The target is probable prefoldin subunit 6 from Strongyloidea, or possibly one domain of it.

Target sequence: MSAEQLKAQFEEALQKYKEIENDREKYISNRQHLESQLTENTLVKSEFDFLEEDAKVYKLIGACLIRQDIAEARANVEKRLEYITAEMWVVKVIHVFHQNEMS

The starting design is an 83-residue minibinder: MSEEEKAAKAKKLIEDYAAKHPKIKEKIKSNDGTFIIRRTPDGKIVVLVFSEPNGDGFVKKIDPNDPDDKELYAELKKVLFAQ

Predicted starting complex, target first:
Amino acid sequence: MSAEQLKAQFEEALQKYKEIENDREKYISNRQHLESQLTENTLVKSEFDFLEEDAKVYKLIGACLIRQDIAEARANVEKRLEYITAEMWVVKVIHVFHQNEMS
Amino acid sequence: MSEEEKAAKAKKLIEDYAAKHPKIKEKIKSNDGTFIIRRTPDGKIVVLVFSEPNGDGFVKKIDPNDPDDKELYAELKKVLFAQ
Repeated sequence: MSAEQLKAQFEEALQKYKEIENDREKYISNRQHLESQLTENTLVKSEFDFLEEDAKVYKLIGACLIRQDIAEARANVEKRLEYITAEMWVVKVIHVFHQNEMS
Repeated sequence: MSEEEKAAKAKKLIEDYAAKHPKIKEKIKSNDGTFIIRRTPDGKIVVLVFSEPNGDGFVKKIDPNDPDDKELYAELKKVLFAQ
């Protein structure tokens, strides 16, 4: 193996290592973001348990707030929580699958 | 005052308050979302904002005894909860 071939193999390995490290950082960052969203939206959902007749619920459409049905607003928050939970599961499954491919 | 006019006033009041509070401004600026405005049994006003596409959520309690909240509290009560 020539000195030129050995240098090329080292540079290729270094590039792969940097790519793996970058992918790991993206996974951690994505998971932390989803965890923050889950926490924030769980607090929002809990506030729907306190709604009474004097509550005002609006949807922002363009520059305007439009009155929104409380049952629809609650359903939207619940769908968002389901989405966040599913995304966290997908991120976890992809990570586990990737580790199994490497072993 | 129509419900549309009440909503427009409330939106303006919340935006003006948010201009003084960077974390709240960030949550509102990033969102097409849902606002829930309600009174609490202990006399505060809750304002909720969340973005449907991005999933962010936010809860703020407006306290009439807090100097920073007094003006917003009084105006929201007048606009949305007047008899």

The site on the target combines a helical face, including Glu40, Leu43, Val44 and Glu47, with a neighbouring helix and strands that carry Tyr58, Leu60 and Leu65. All structures and outcomes here are computed predictions rather than laboratory measurements.

## Mutant 1

Problem: What is the effect of changing alanine 7 to isoleucine in the binder's first helix?

Solution: The predicted effect is negative, so the starting design remains the running best. Ala7 rests against the target's Tyr58 and Leu65. The mutant cannot be placed reliably, leaving its contacts unknown, but a side chain that branches next to the backbone may fit this helical position poorly.

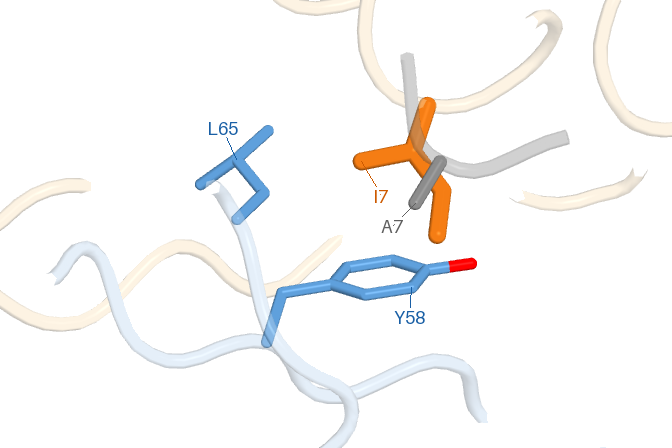
Alanine 7 to isoleucine, with the old side chain gray, the new one orange and the target's Tyr58 and Leu65 blue. Only one of the repeated predictions is pictured each time, with dashes for its possible hydrogen bonds; the text follows the consensus of the predictions, so the two can differ.

## Mutant 2

Problem: How does changing leucine 48 to alanine, in the binder's second strand, affect the design?

Solution: The predicted effect is strongly positive, and this mutant becomes the running best. Leu48 lies against the target's Val44 and Glu47, while alanine keeps only the Glu47 contact. Nearby, binder Phe50 shifts from target Val44 to Asn41, and binder Lys27 and Phe35 settle against target Glu40 and Tyr58, respectively. The smaller side chain probably lets the surfaces fit more closely.

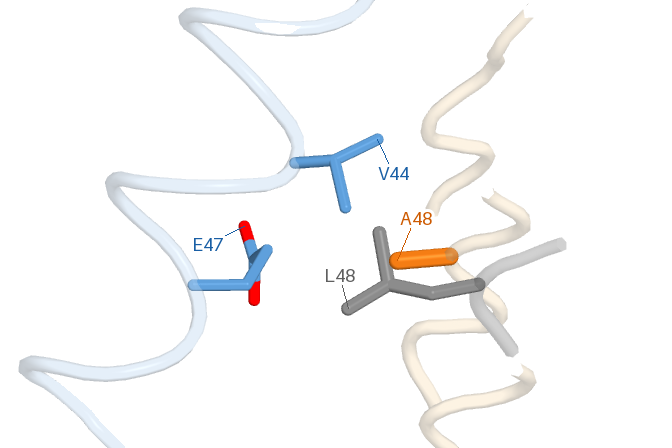
Leucine 48 to alanine, with the target's Val44 and Glu47.

## Mutant 3

Problem: What follows from changing glycine 57 to asparagine in the binder's third strand?

Solution: The substitution has a negative predicted effect and is dropped. The backbone of Gly57 hydrogen-bonds to target Glu40, whereas asparagine bonds to target Asn41. Binder Ala48 also loses contact with target Glu47, suggesting that an added side chain disturbs the fit against the helix.

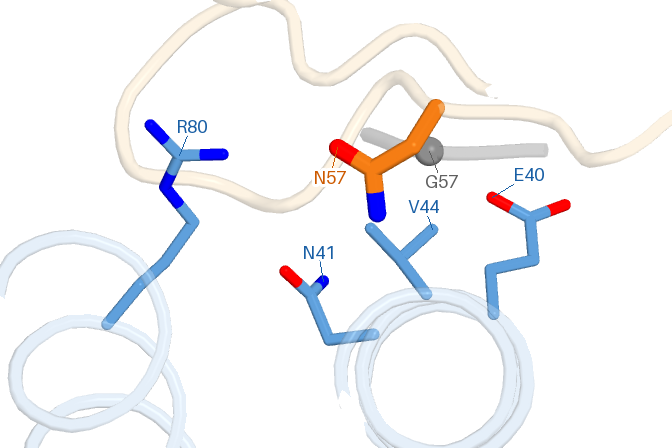
Glycine 57 to asparagine, with the target's Glu40, Asn41, Val44 and Arg80.

## Mutant 4

Problem: What does changing alanine 48 to arginine do in the binder's second strand?

Solution: The predicted effect is strongly negative, so alanine stays. Arginine keeps alanine's contact with target Glu47, reaches Leu43 and Val44, and forms a salt bridge with Glu40. However, binder Lys27 loses its own bridge to Glu40. As with leucine, bulk here seems to cost more than the extra contacts repay.

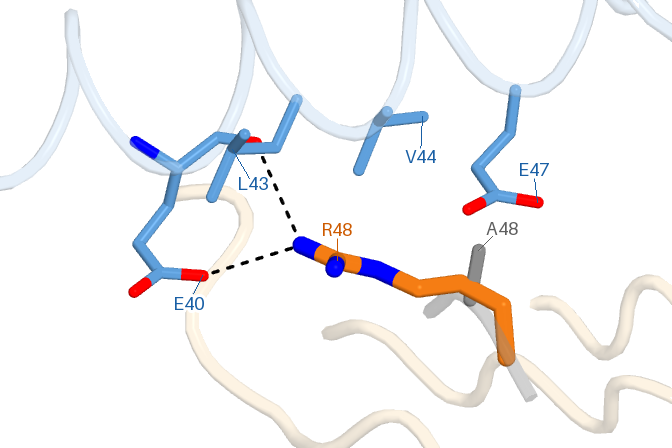
Alanine 48 to arginine, with the target's Glu40, Leu43, Val44 and Glu47.

## Mutant 5

Problem: How does the binder respond to changing valine 49 to phenylalanine in its second strand?

Solution: A positive predicted effect makes this the running best. Valine only grazes target Val44, and phenylalanine grazes Val44 and Leu60, which explains little. The benefit may be indirect: among other shifts, binder Thr34 gains a hydrogen bond to target Gln68, and binder Ile37 replaces Phe35 against target Tyr58.

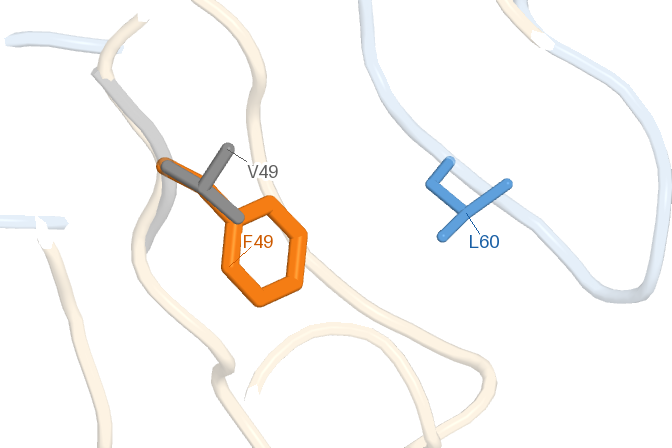
Valine 49 to phenylalanine, with the target's Leu60.

## Mutant 6

Problem: What comes of changing phenylalanine 50 to proline in the same binder strand?

Solution: The predicted effect is large and negative, and the mutant is set aside. The ring touches the target's Val44, Asn76 and Val77, while proline reaches only Val44. Binder Glu52 also loses its links to target Lys59 and Asn76. Proline restricts the backbone and lacks an amide hydrogen, so it may distort the strand.

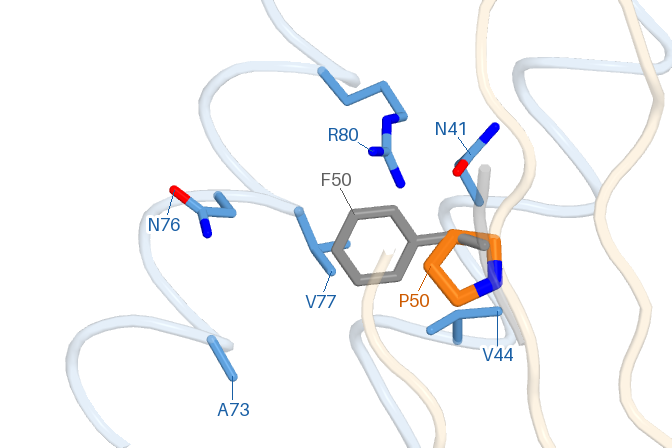
Phenylalanine 50 to proline, with target residues including Val44, Asn76 and Val77.

## Mutant 7

Problem: What is the effect of changing asparagine 31 to glutamate in a binder loop?

Solution: The predicted effect is neutral, and the running best stands. Asparagine skims the target's Leu60, Ile61 and Gly62. Glutamate makes a backbone-to-backbone hydrogen bond with Gly62, which apparently adds little.

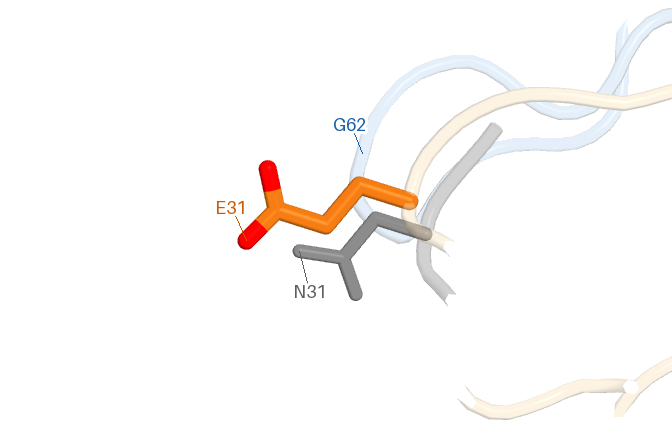
Asparagine 31 to glutamate, with the target's Gly62.

## Mutant 8

Problem: How does changing isoleucine 37 to leucine in the binder's first strand turn out?

Solution: With a negligible predicted effect, the substitution is not kept. Both residues pair their backbone with target Lys56 and lean on Tyr58, so either hydrophobic shape seems to serve.

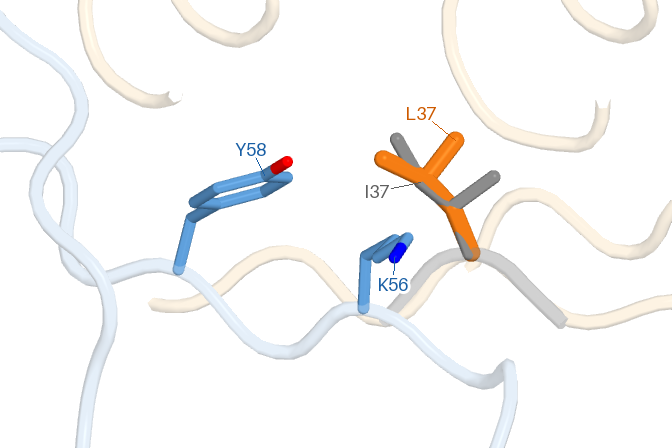
Isoleucine 37 to leucine, with the target's Lys56 and Tyr58.

## Mutant 9

Problem: What happens on changing arginine 38 to glycine in the binder's first strand?

Solution: The predicted effect is strongly negative, and arginine is retained. Arg38 forms a salt bridge with the target's Glu47 and lies along the target's Phe50 and Ala55. Glycine merely brushes target Leu51 and Ala55, and new bonds from binder Arg39 to target Glu52 do not compensate. Lost charge pairing, lost packing and a more flexible strand may all contribute.

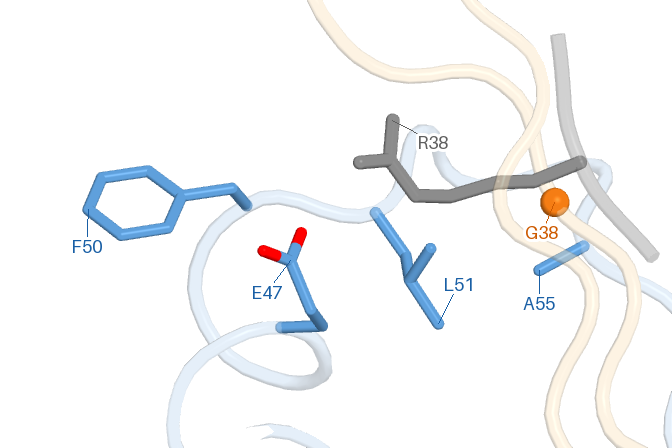
Arginine 38 to glycine, with the target's Glu47, Phe50, Leu51 and Ala55.

## Mutant 10

Problem: What does changing aspartate 56 to histidine do in the binder's third strand?

Solution: The predicted effect is neutral, so aspartate stays. A hydrogen bond to target Gln37 gives way to one with Glu40, apparently an even trade.

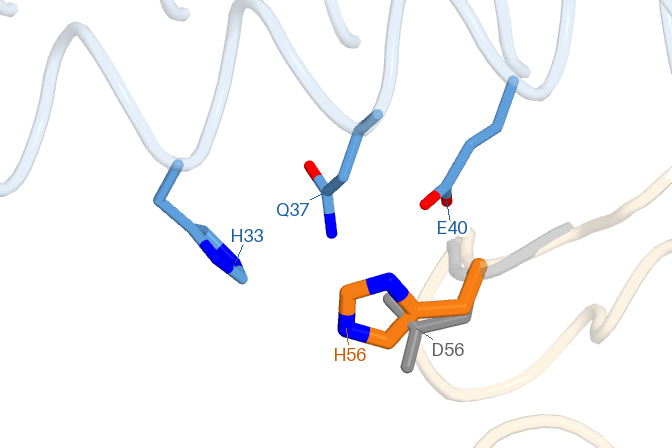
Aspartate 56 to histidine, with the target's His33, Gln37 and Glu40.

## Mutant 11

Problem: How does changing aspartate 32 to leucine, in a binder loop, affect the design?

Solution: The prediction hardly moves, and the running best is unchanged. Aspartate hydrogen-bonds to the backbone of target Gly62, whereas leucine makes only glancing contact with Lys59, Leu60 and Ile61. New contacts from binder Asn31 to target Gly62 and binder Phe49 to target Leu60 may offset the lost bond.

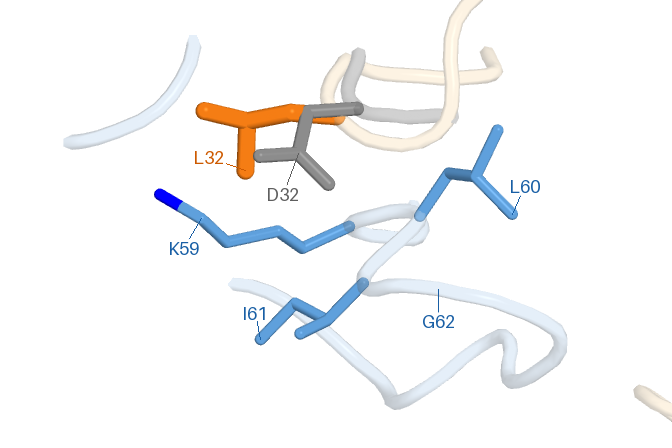
Aspartate 32 to leucine, with the target's Lys59, Leu60, Ile61 and Gly62.

## Mutant 12

Problem: What follows from changing lysine 25 to arginine in the binder's second helix?

Solution: There is no appreciable predicted effect, and lysine remains. Neither residue makes lasting contact with the target, and both carry the same charge, which probably explains the result.

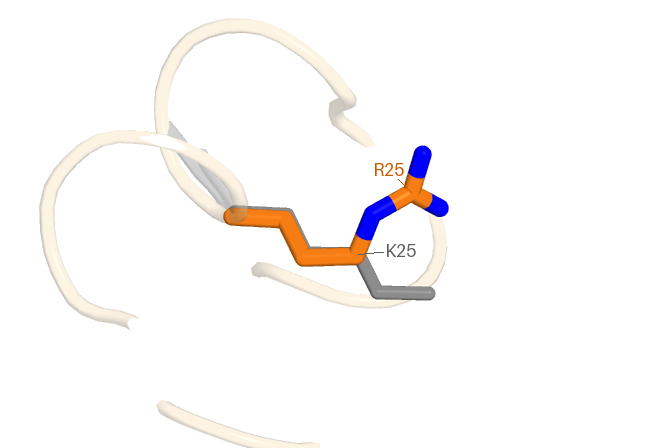
Lysine 25 to arginine, with no target residue near enough to draw.

## Mutant 13

Problem: What is the effect of changing valine 59 to isoleucine in the binder's third strand?

Solution: A strongly negative predicted effect rules this mutant out. Valine nestles among the target's Leu43, Val44 and Glu47, but isoleucine loses Val44. Other losses include the contacts from binder Val46 to target Glu47 and binder Phe50 to target Asn76. In a snug space, one extra carbon may be enough to shift the sheet.

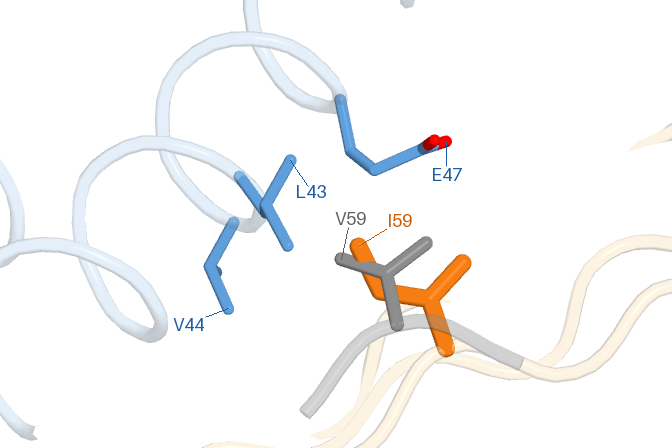
Valine 59 to isoleucine, with the target's Leu43, Val44 and Glu47.

## Mutant 14

Problem: How does the binder respond to changing alanine 7 to lysine in its first helix?

Solution: The predicted effect is neutral, and alanine is kept. Lysine preserves the contacts with target Tyr58 and Leu65 and adds a hydrogen bond to the Leu65 backbone. Since a long, flexible side chain is tolerated, isoleucine's problem may be shape rather than size, although it is tested in an earlier design.

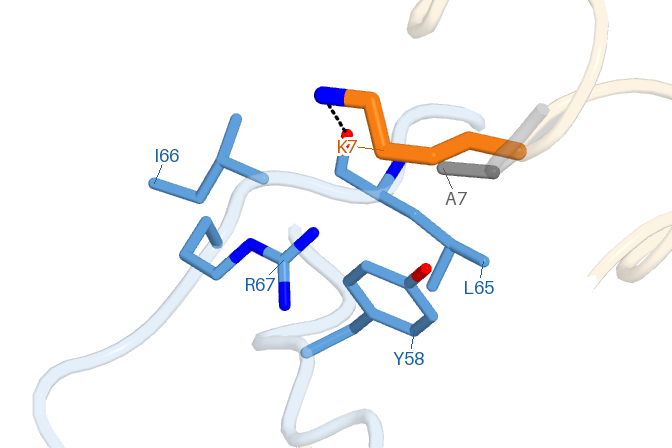
Alanine 7 to lysine, with the target's Tyr58, Leu65, Ile66 and Arg67.

## Mutant 15

Problem: What comes of changing phenylalanine 81 to tryptophan near the binder's C-terminus?

Solution: The substitution is neutral in predicted effect and is not carried forward. Both rings rest against the target's Asp54 and Lys56. Tryptophan adds a hydrogen bond to the Asp54 backbone, perhaps worth little where water can compete.

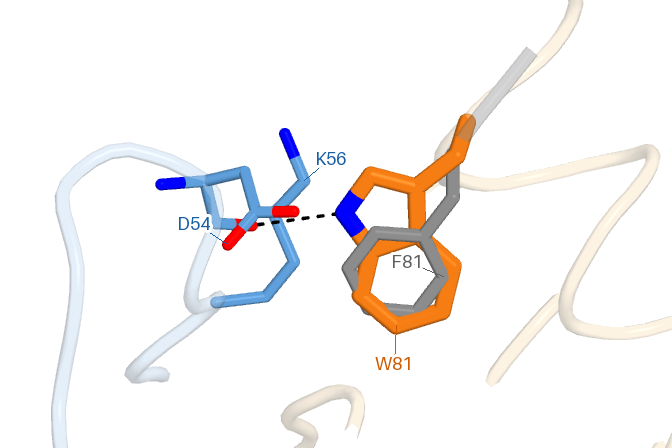
Phenylalanine 81 to tryptophan, with the target's Asp54 and Lys56.

## Mutant 16

Problem: What happens on changing phenylalanine 50 to serine in the binder's second strand?

Solution: The predicted effect is positive, giving a new running best. Serine gives up the ring's contacts with target Asn76 and Val77, keeps Val44 and hydrogen-bonds to Asn41. Binder Thr34 now meets target Val77, and binder Phe35 regains target Tyr58 and Leu60. The ring thus appears dispensable, which points to backbone distortion as proline's likely problem.

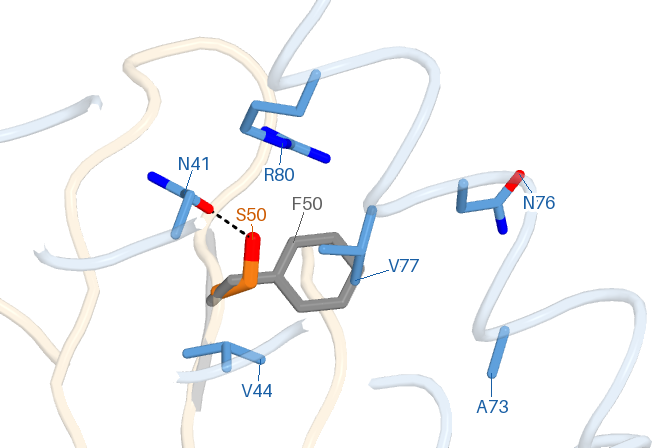
Phenylalanine 50 to serine, with target residues including Asn41, Val44, Asn76 and Val77.

## The design and its interface

The overall best combines leucine 48 to alanine, valine 49 to phenylalanine and phenylalanine 50 to serine. It is predicted to be far better than the start, and its interface is modelled with confidence.

Final sequence: MSEEEKAAKAKKLIEDYAAKHPKIKEKIKSNDGTFIIRRTPDGKIVVAFSSEPNGDGFVKKIDPNDPDDKELYAELKKVLFAQ

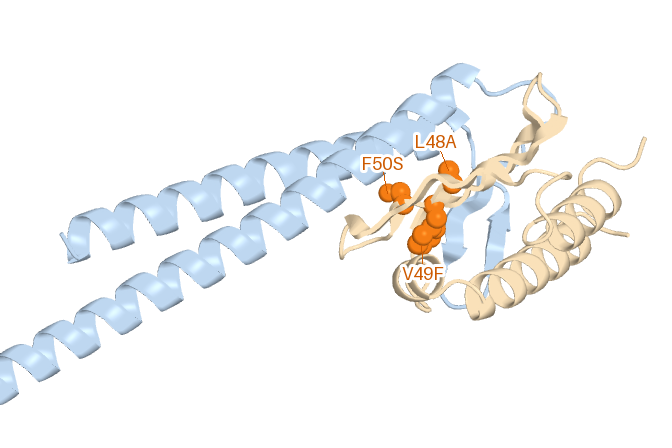
The whole final complex, with the target pale blue, the binder pale orange and side chains that differ from the start as orange spheres.

In the model, the backbones of binder Gly33, Phe35 and Ile37 pair with target Leu60, Tyr58 and Lys56, while the binder's second and third strands cover the helix around target Val44. Salt bridges join binder Lys27, Arg38 and Arg39 to target Glu40, Glu47 and Asp54, respectively.

Facing that helix, the predictions favor compact binder residues: alanine at 48, a hydrogen-bonding serine at 50, glycine at 57 and valine at 59. They also favor aromatic phenylalanine at 49 and the long, positively charged arginine at 38. The substitutions tried at binder positions 25, 31, 32, 37, 56 and 81 make little difference. The predictions argue against bulk at 48, proline at 50, asparagine at 57, glycine at 38 and isoleucine at 59 or, with less structural evidence, at 7.